# Nanobody mutations against a MarR family regulator

The target is a MarR family DNA-binding transcriptional regulator from Bacteroidota.

Target sequence: MESFLDQSAGYLINMTALLLKREMTGALSRNKINVTPEQWAILNRLSENSGLSQKEVAKRTFKDNANITRILDKLEKKGMVKRQMDANDRRVWKIHITKEGKRVRDQIEPLAKEILQKATHGIDPKDVQTFNAAAKKMLQNLGQ

Starting nanobody, numbered sequentially along the chain: EVQLVESGGGLVQAGGSLRLSCVASGITVSSNWFAWYRQPPGNERDWVATIGLTLASYADSVKGRFTVSRDNAKNTLYLQMNSLEPEDTATYYCWDIFNNIWGQGTLVTVSS

All structures here are computer models, and every effect on binding is predicted by scoring them rather than measured.

## CDR2 and CDR3 contacts

The nanobody mutation L55S ranks worse than the starting design. In CDR2, L55 lies against the target's Q117 and H121 and hydrogen-bonds to Q117 through its backbone. The serine mutant has no reliable placement on the target, perhaps because so small a side chain cannot replace leucine's nonpolar surface.

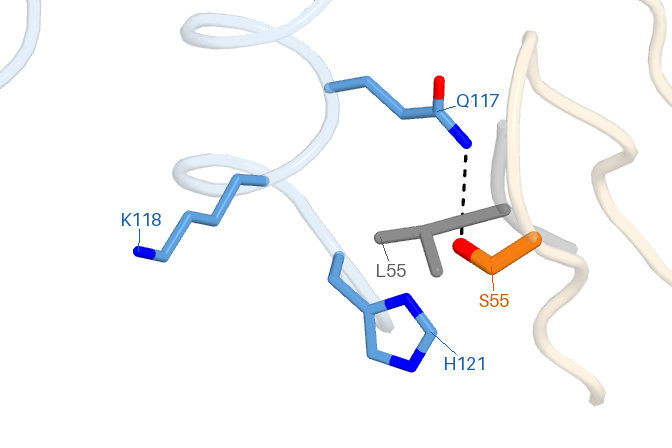
L55S near target Q117, K118 and H121, with the old side chain gray, the new one orange and target residues blue. These views use one predicted model apiece and draw its polar contacts as dashes; the text goes by what most predictions agree on, which may be fewer bonds.

W95T with F98Q, both in CDR3, ranks about level with the starting design, which is kept. W95 rests on the target's P125 and Q129, and F98 on K113. T95 finds no consistent partner and Q98 only grazes Q129, so these aromatic contacts appear dispensable at this stage.

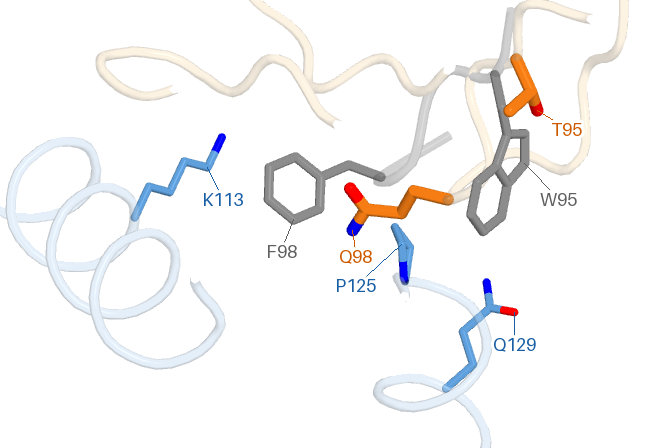
W95T and F98Q with target K113, P125 and Q129.

## Around the target's K113–H121 stretch

Combining W33F and A56F gives a better predicted binder, now the best design so far. In CDR1, F33 keeps tryptophan's contacts with target L116 and Q117 and adds K113. In CDR2, A56 only brushes Q117 and H121, whereas F56 makes a backbone hydrogen bond to H121. The nanobody's N32 also gains a hydrogen bond to K113, and its F98 reaches L116. The smaller ring at 33 may let the loops settle closer, though this mutant cannot separate the two mutations.

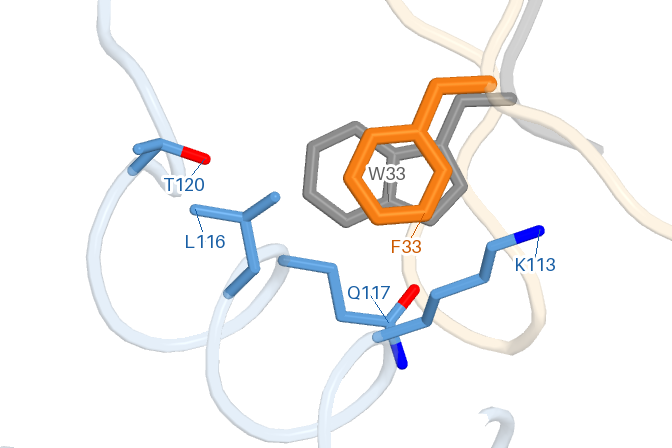
W33F among target K113, L116, Q117 and T120.

F33S plus T54S ranks far worse than the best design so far. F33 covers target K113, L116 and Q117, while T54 in CDR2 hydrogen-bonds to Q117. The mutant cannot be docked with confidence. Serine retains threonine's hydroxyl but nothing of phenylalanine's ring, making position 33 the likelier cause.

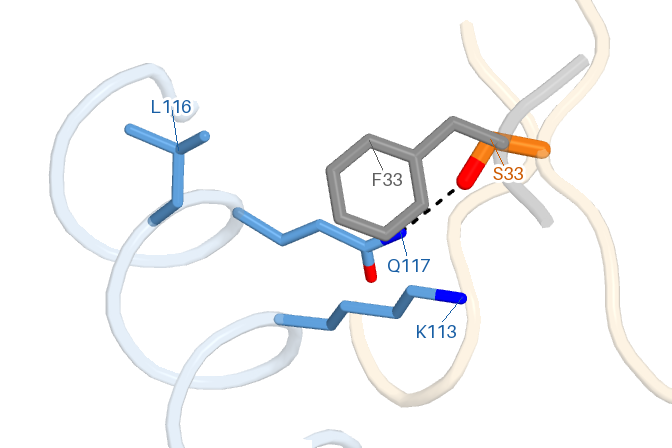
F33S beside target K113, L116 and Q117.

The F33Q and S57T mutant is far inferior by the score, and its position on the target is uncertain. It puts a polar amide where the ring meets target L116, and adds a methyl group to CDR2's S57, which touches H121. Either could disturb the fit.

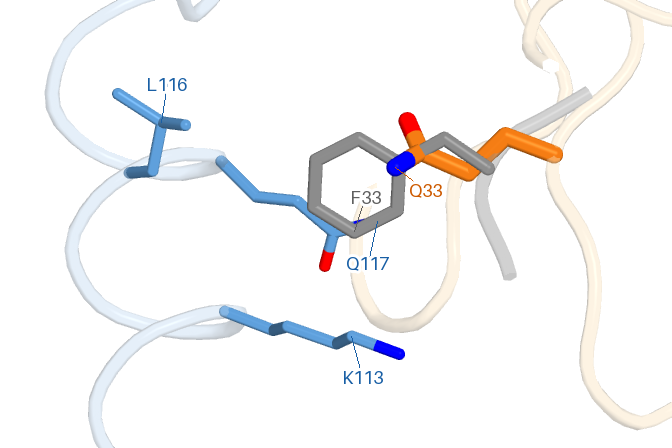
F33Q with target K113, L116 and Q117.

L55V together with S57W makes a much poorer predicted binder. Both original residues touch the target's H121, and L55 also engages Q117. No dependable complex emerges; shortening one side chain while greatly enlarging the other may spoil the match to this surface.

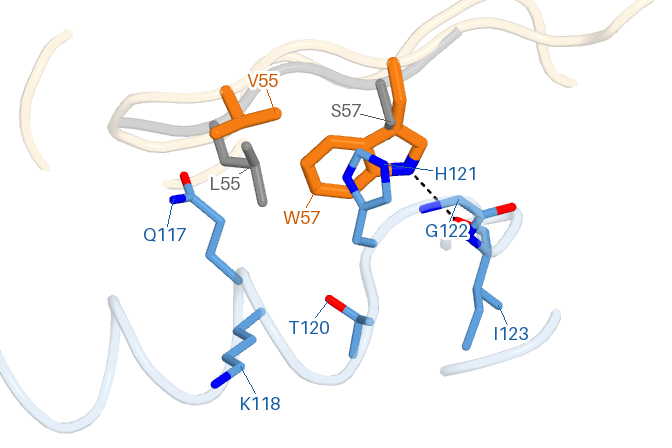
L55V and S57W along target Q117, K118 and T120 through I123.

With S31M and F33L in CDR1, the design ranks far worse. S31 has a backbone hydrogen bond to target K113, which F33 also touches, but the mutant yields no trustworthy arrangement. Leucine may be a poor substitute for a flat ring despite being hydrophobic, although the methionine could also be responsible.

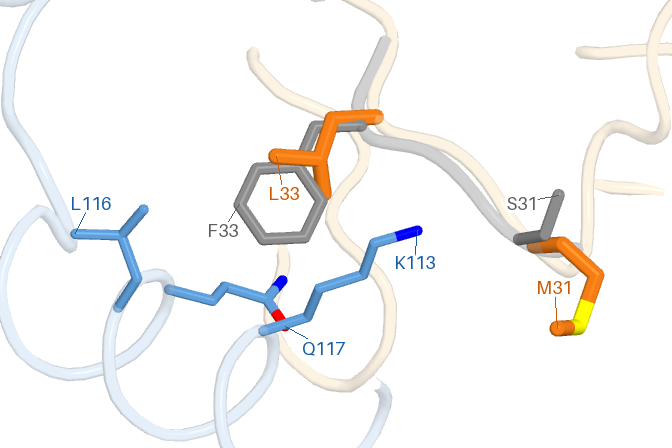
S31M and F33L near target K113, L116 and Q117.

L55V alone is far inferior by the score. The well-defined pose, with L55 against target Q117 and H121, is lost, so valine is damaging even without S57W. It is shorter than leucine and branches next to the backbone, suggesting that shape matters here as well as hydrophobicity.

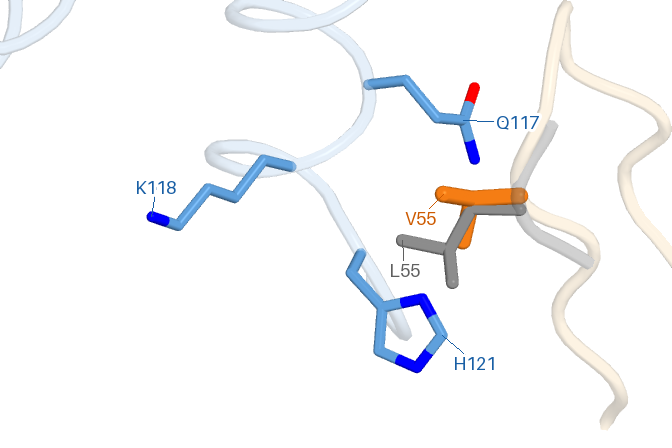
L55V beside target Q117, K118 and H121.

## The P125 patch and the loops around Q117

W95F ranks better and becomes the best design so far. W95 lies against target P125, K126 and Q129, whereas F95 only skims Q129. The nanobody's T50 also loses its packing against P125. These reduced contacts do not explain the gain.

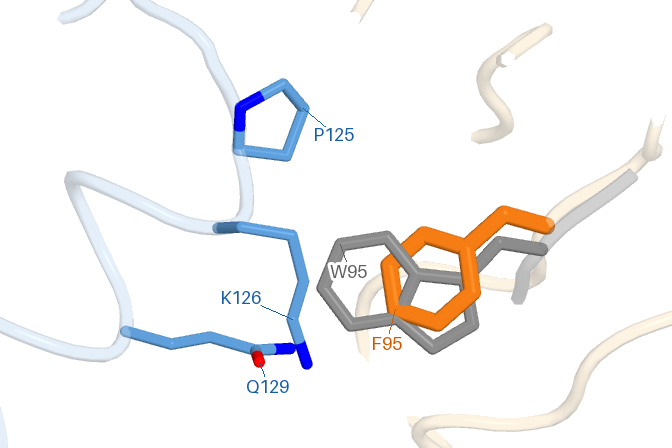
W95F with target P125, K126 and Q129.

Pairing T54L with L55Y produces a far poorer predicted binder, with no settled binding mode. Both original residues hydrogen-bond to target Q117 through their backbones, and T54 bonds through its side chain too. Leucine lacks that hydroxyl and tyrosine adds bulk, so either might unseat CDR2.

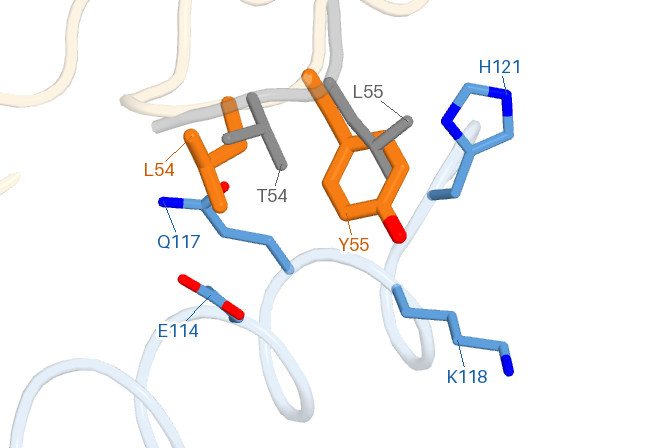
T54L and L55Y near target E114, Q117, K118 and H121.

G52T with I97W is superior by the score, and both mutations are carried forward. In CDR2, G52 hardly reaches target Q117, but T52 presses against it and forms a hydrogen bond. In CDR3, I97 touches only P125, while W97 spreads across T120, P125 and V128. The nanobody's L53 gains packing against Q117, and its S57 loses H121. A hydroxyl suits the glutamine's amide and a broad ring suits the largely nonpolar patch, so both may contribute.

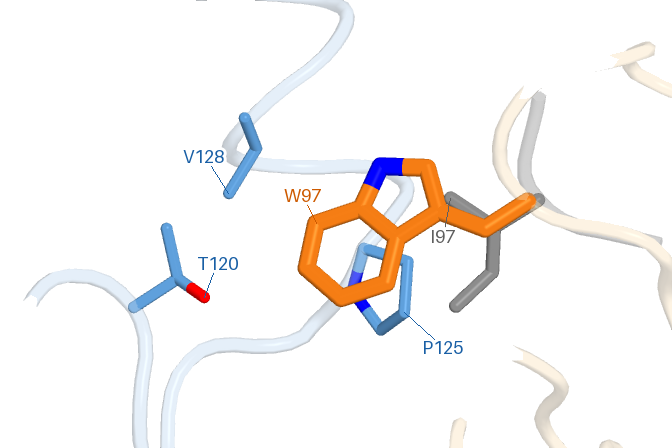
I97W against target T120, P125 and V128.

S31W and W97L together rank far worse than this new best. S31's backbone bond to target K113 and W97's coverage of T120, P125 and V128 give way to an unreliable pose. Leucine probably covers too little of that patch, but tryptophan at 31 may also crowd CDR1.

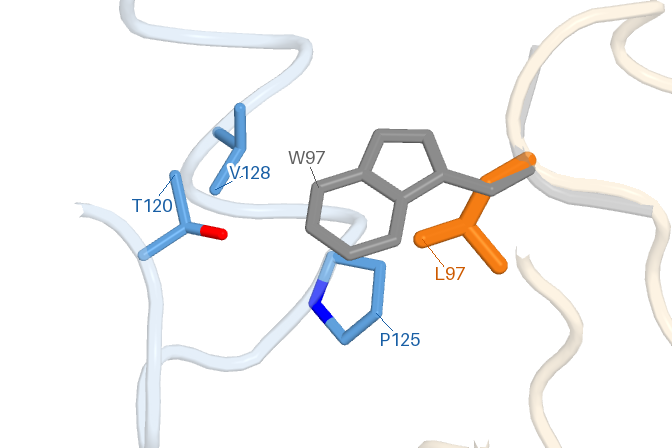
W97L with target T120, P125 and V128.

## CDR1 and CDR2 at K113 and Q117

The reversion F33W is a poorer predicted binder. Tryptophan still meets target L116 and Q117 but no longer K113. The nanobody's S31 and N32 lose their hydrogen bonds to K113, and its L53 stops packing against Q117. This single change shows that phenylalanine is favored in its own right, plausibly because the larger ring holds neighboring residues away from the helix.

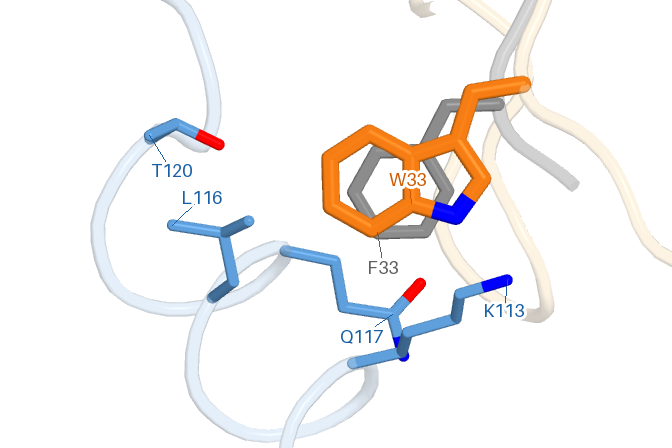
F33W among target K113, L116, Q117 and T120.

S31A with N32Y ranks worse. A31 preserves the backbone hydrogen bond to target K113, but Y32 makes only glancing contact where N32 has a hydrogen bond. Losing asparagine's amide, a natural partner for lysine, is the likelier explanation.

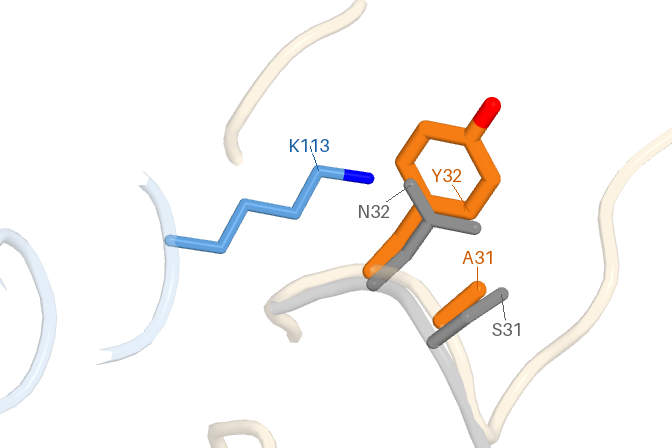
S31A and N32Y beside target K113.

T54S leaves the score essentially unchanged, and T54 is retained. Serine keeps both the backbone and side-chain hydrogen bonds to target Q117, so threonine's methyl group seems unnecessary. This also points to F33S as the main problem in the earlier F33S and T54S mutant.

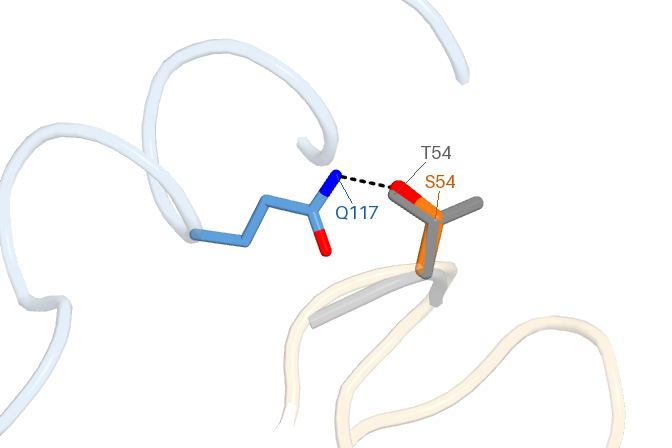
T54S with target Q117.

The CDR2 mutant carrying T50I and L55T is much inferior by the score and has no convincing pose. T50 is only marginally in contact with target P125, whereas L55 sits against Q117 and H121. Threonine shares valine's short, branched shape, so L55T is the stronger suspect, though T50I is not tested alone.

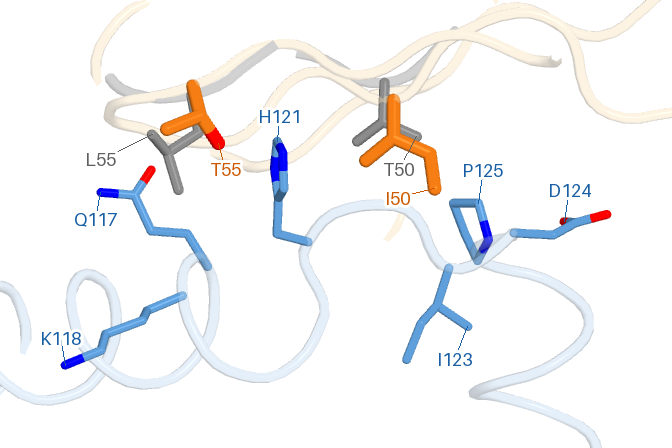
T50I and L55T, overlaid on the earlier design's pose, with target Q117, K118, H121 and I123 through P125.

F33V plus F95Y is a far poorer predicted binder whose placement is unresolved. Valine removes the ring from target K113, L116 and Q117, while tyrosine adds a hydroxyl to a residue only lightly touching P125 and Q129. The result matches the other mutants without an aromatic at 33, but each of those also carries a second mutation.

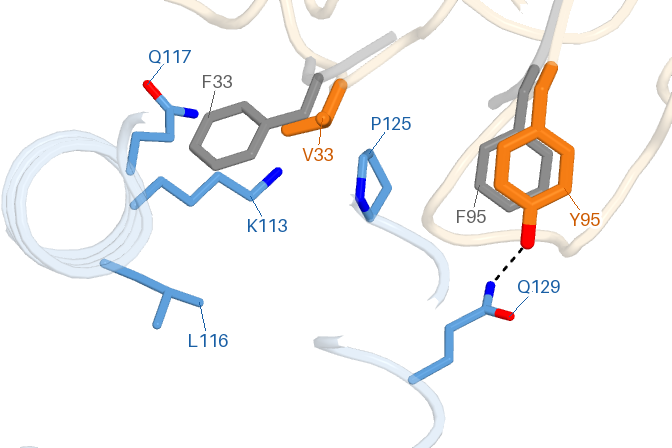
F33V and F95Y with target K113, L116, Q117, P125 and Q129.

N32R with F56Q ranks far worse. R32 has no stable contact in place of N32's hydrogen bond to target K113, while Q56, like F56, just grazes H121. The nanobody's F33 also loses K113, and its L55 loses the backbone bond to Q117. Repulsion between arginine and lysine could contribute, though F56Q may share the cost.

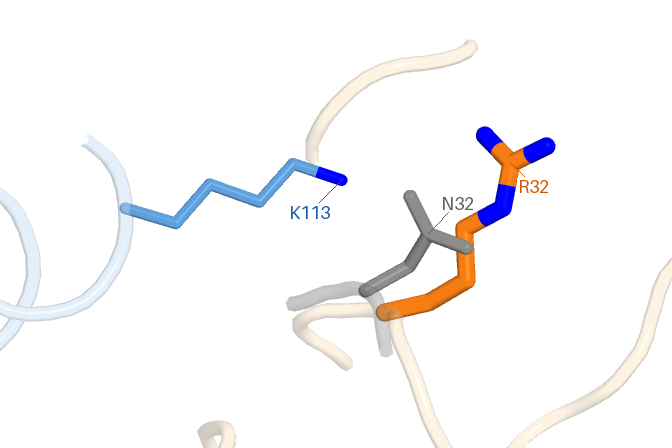
N32R near target K113.

## What the target wants from a binder

The best design overall carries W33F, G52T, A56F, W95F and I97W. It ranks far better than the start, and its predicted interface is moderately confident.

Final sequence: EVQLVESGGGLVQAGGSLRLSCVASGITVSSNFFAWYRQPPGNERDWVATITLTLFSYADSVKGRFTVSRDNAKNTLYLQMNSLEPEDTATYYCFDWFNNIWGQGTLVTVSS

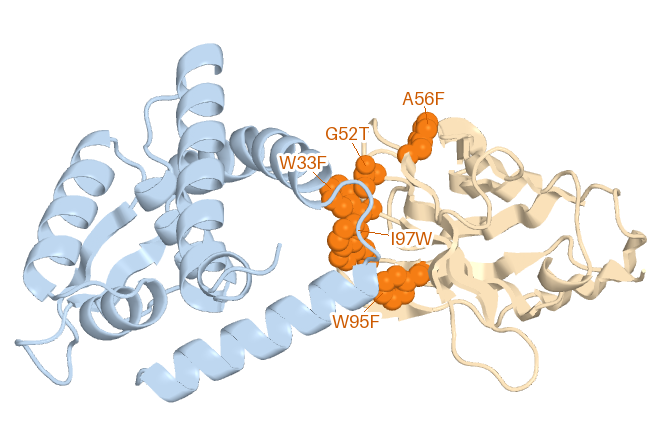
The whole final complex, with the target pale blue, the nanobody pale orange and side chains that differ from the start as orange spheres.

On the target's K113–Q117 helix, the predictions favor phenylalanine at nanobody position 33 and a neutral hydrogen-bonding residue, asparagine, at 32. Target Q117 anchors CDR2 through hydrogen bonds with T52, the backbones of residues 53 to 55, and a small hydroxyl side chain at 54, where threonine and serine both serve. Leucine at 55 covers Q117 and H121. F56 stays in the design, but its own contribution is unresolved.

At the target's T120, P125 and V128, the predictions favor a broad aromatic, W97, although it is never tested alone. Position 95 prefers phenylalanine to tryptophan despite making little contact. The nanobody's framework residues Y37 and W47, never mutated here, hold the target's G122–K126 segment, with Y37 hydrogen-bonding to D124 and the backbone of K126.

The predictions argue against serine or valine at 55 and tryptophan at 33. With less certainty, because the evidence comes from paired mutations, they also disfavor non-aromatic residues at 33, bulky or positively charged residues at 32, and shrinking the side chain at 97.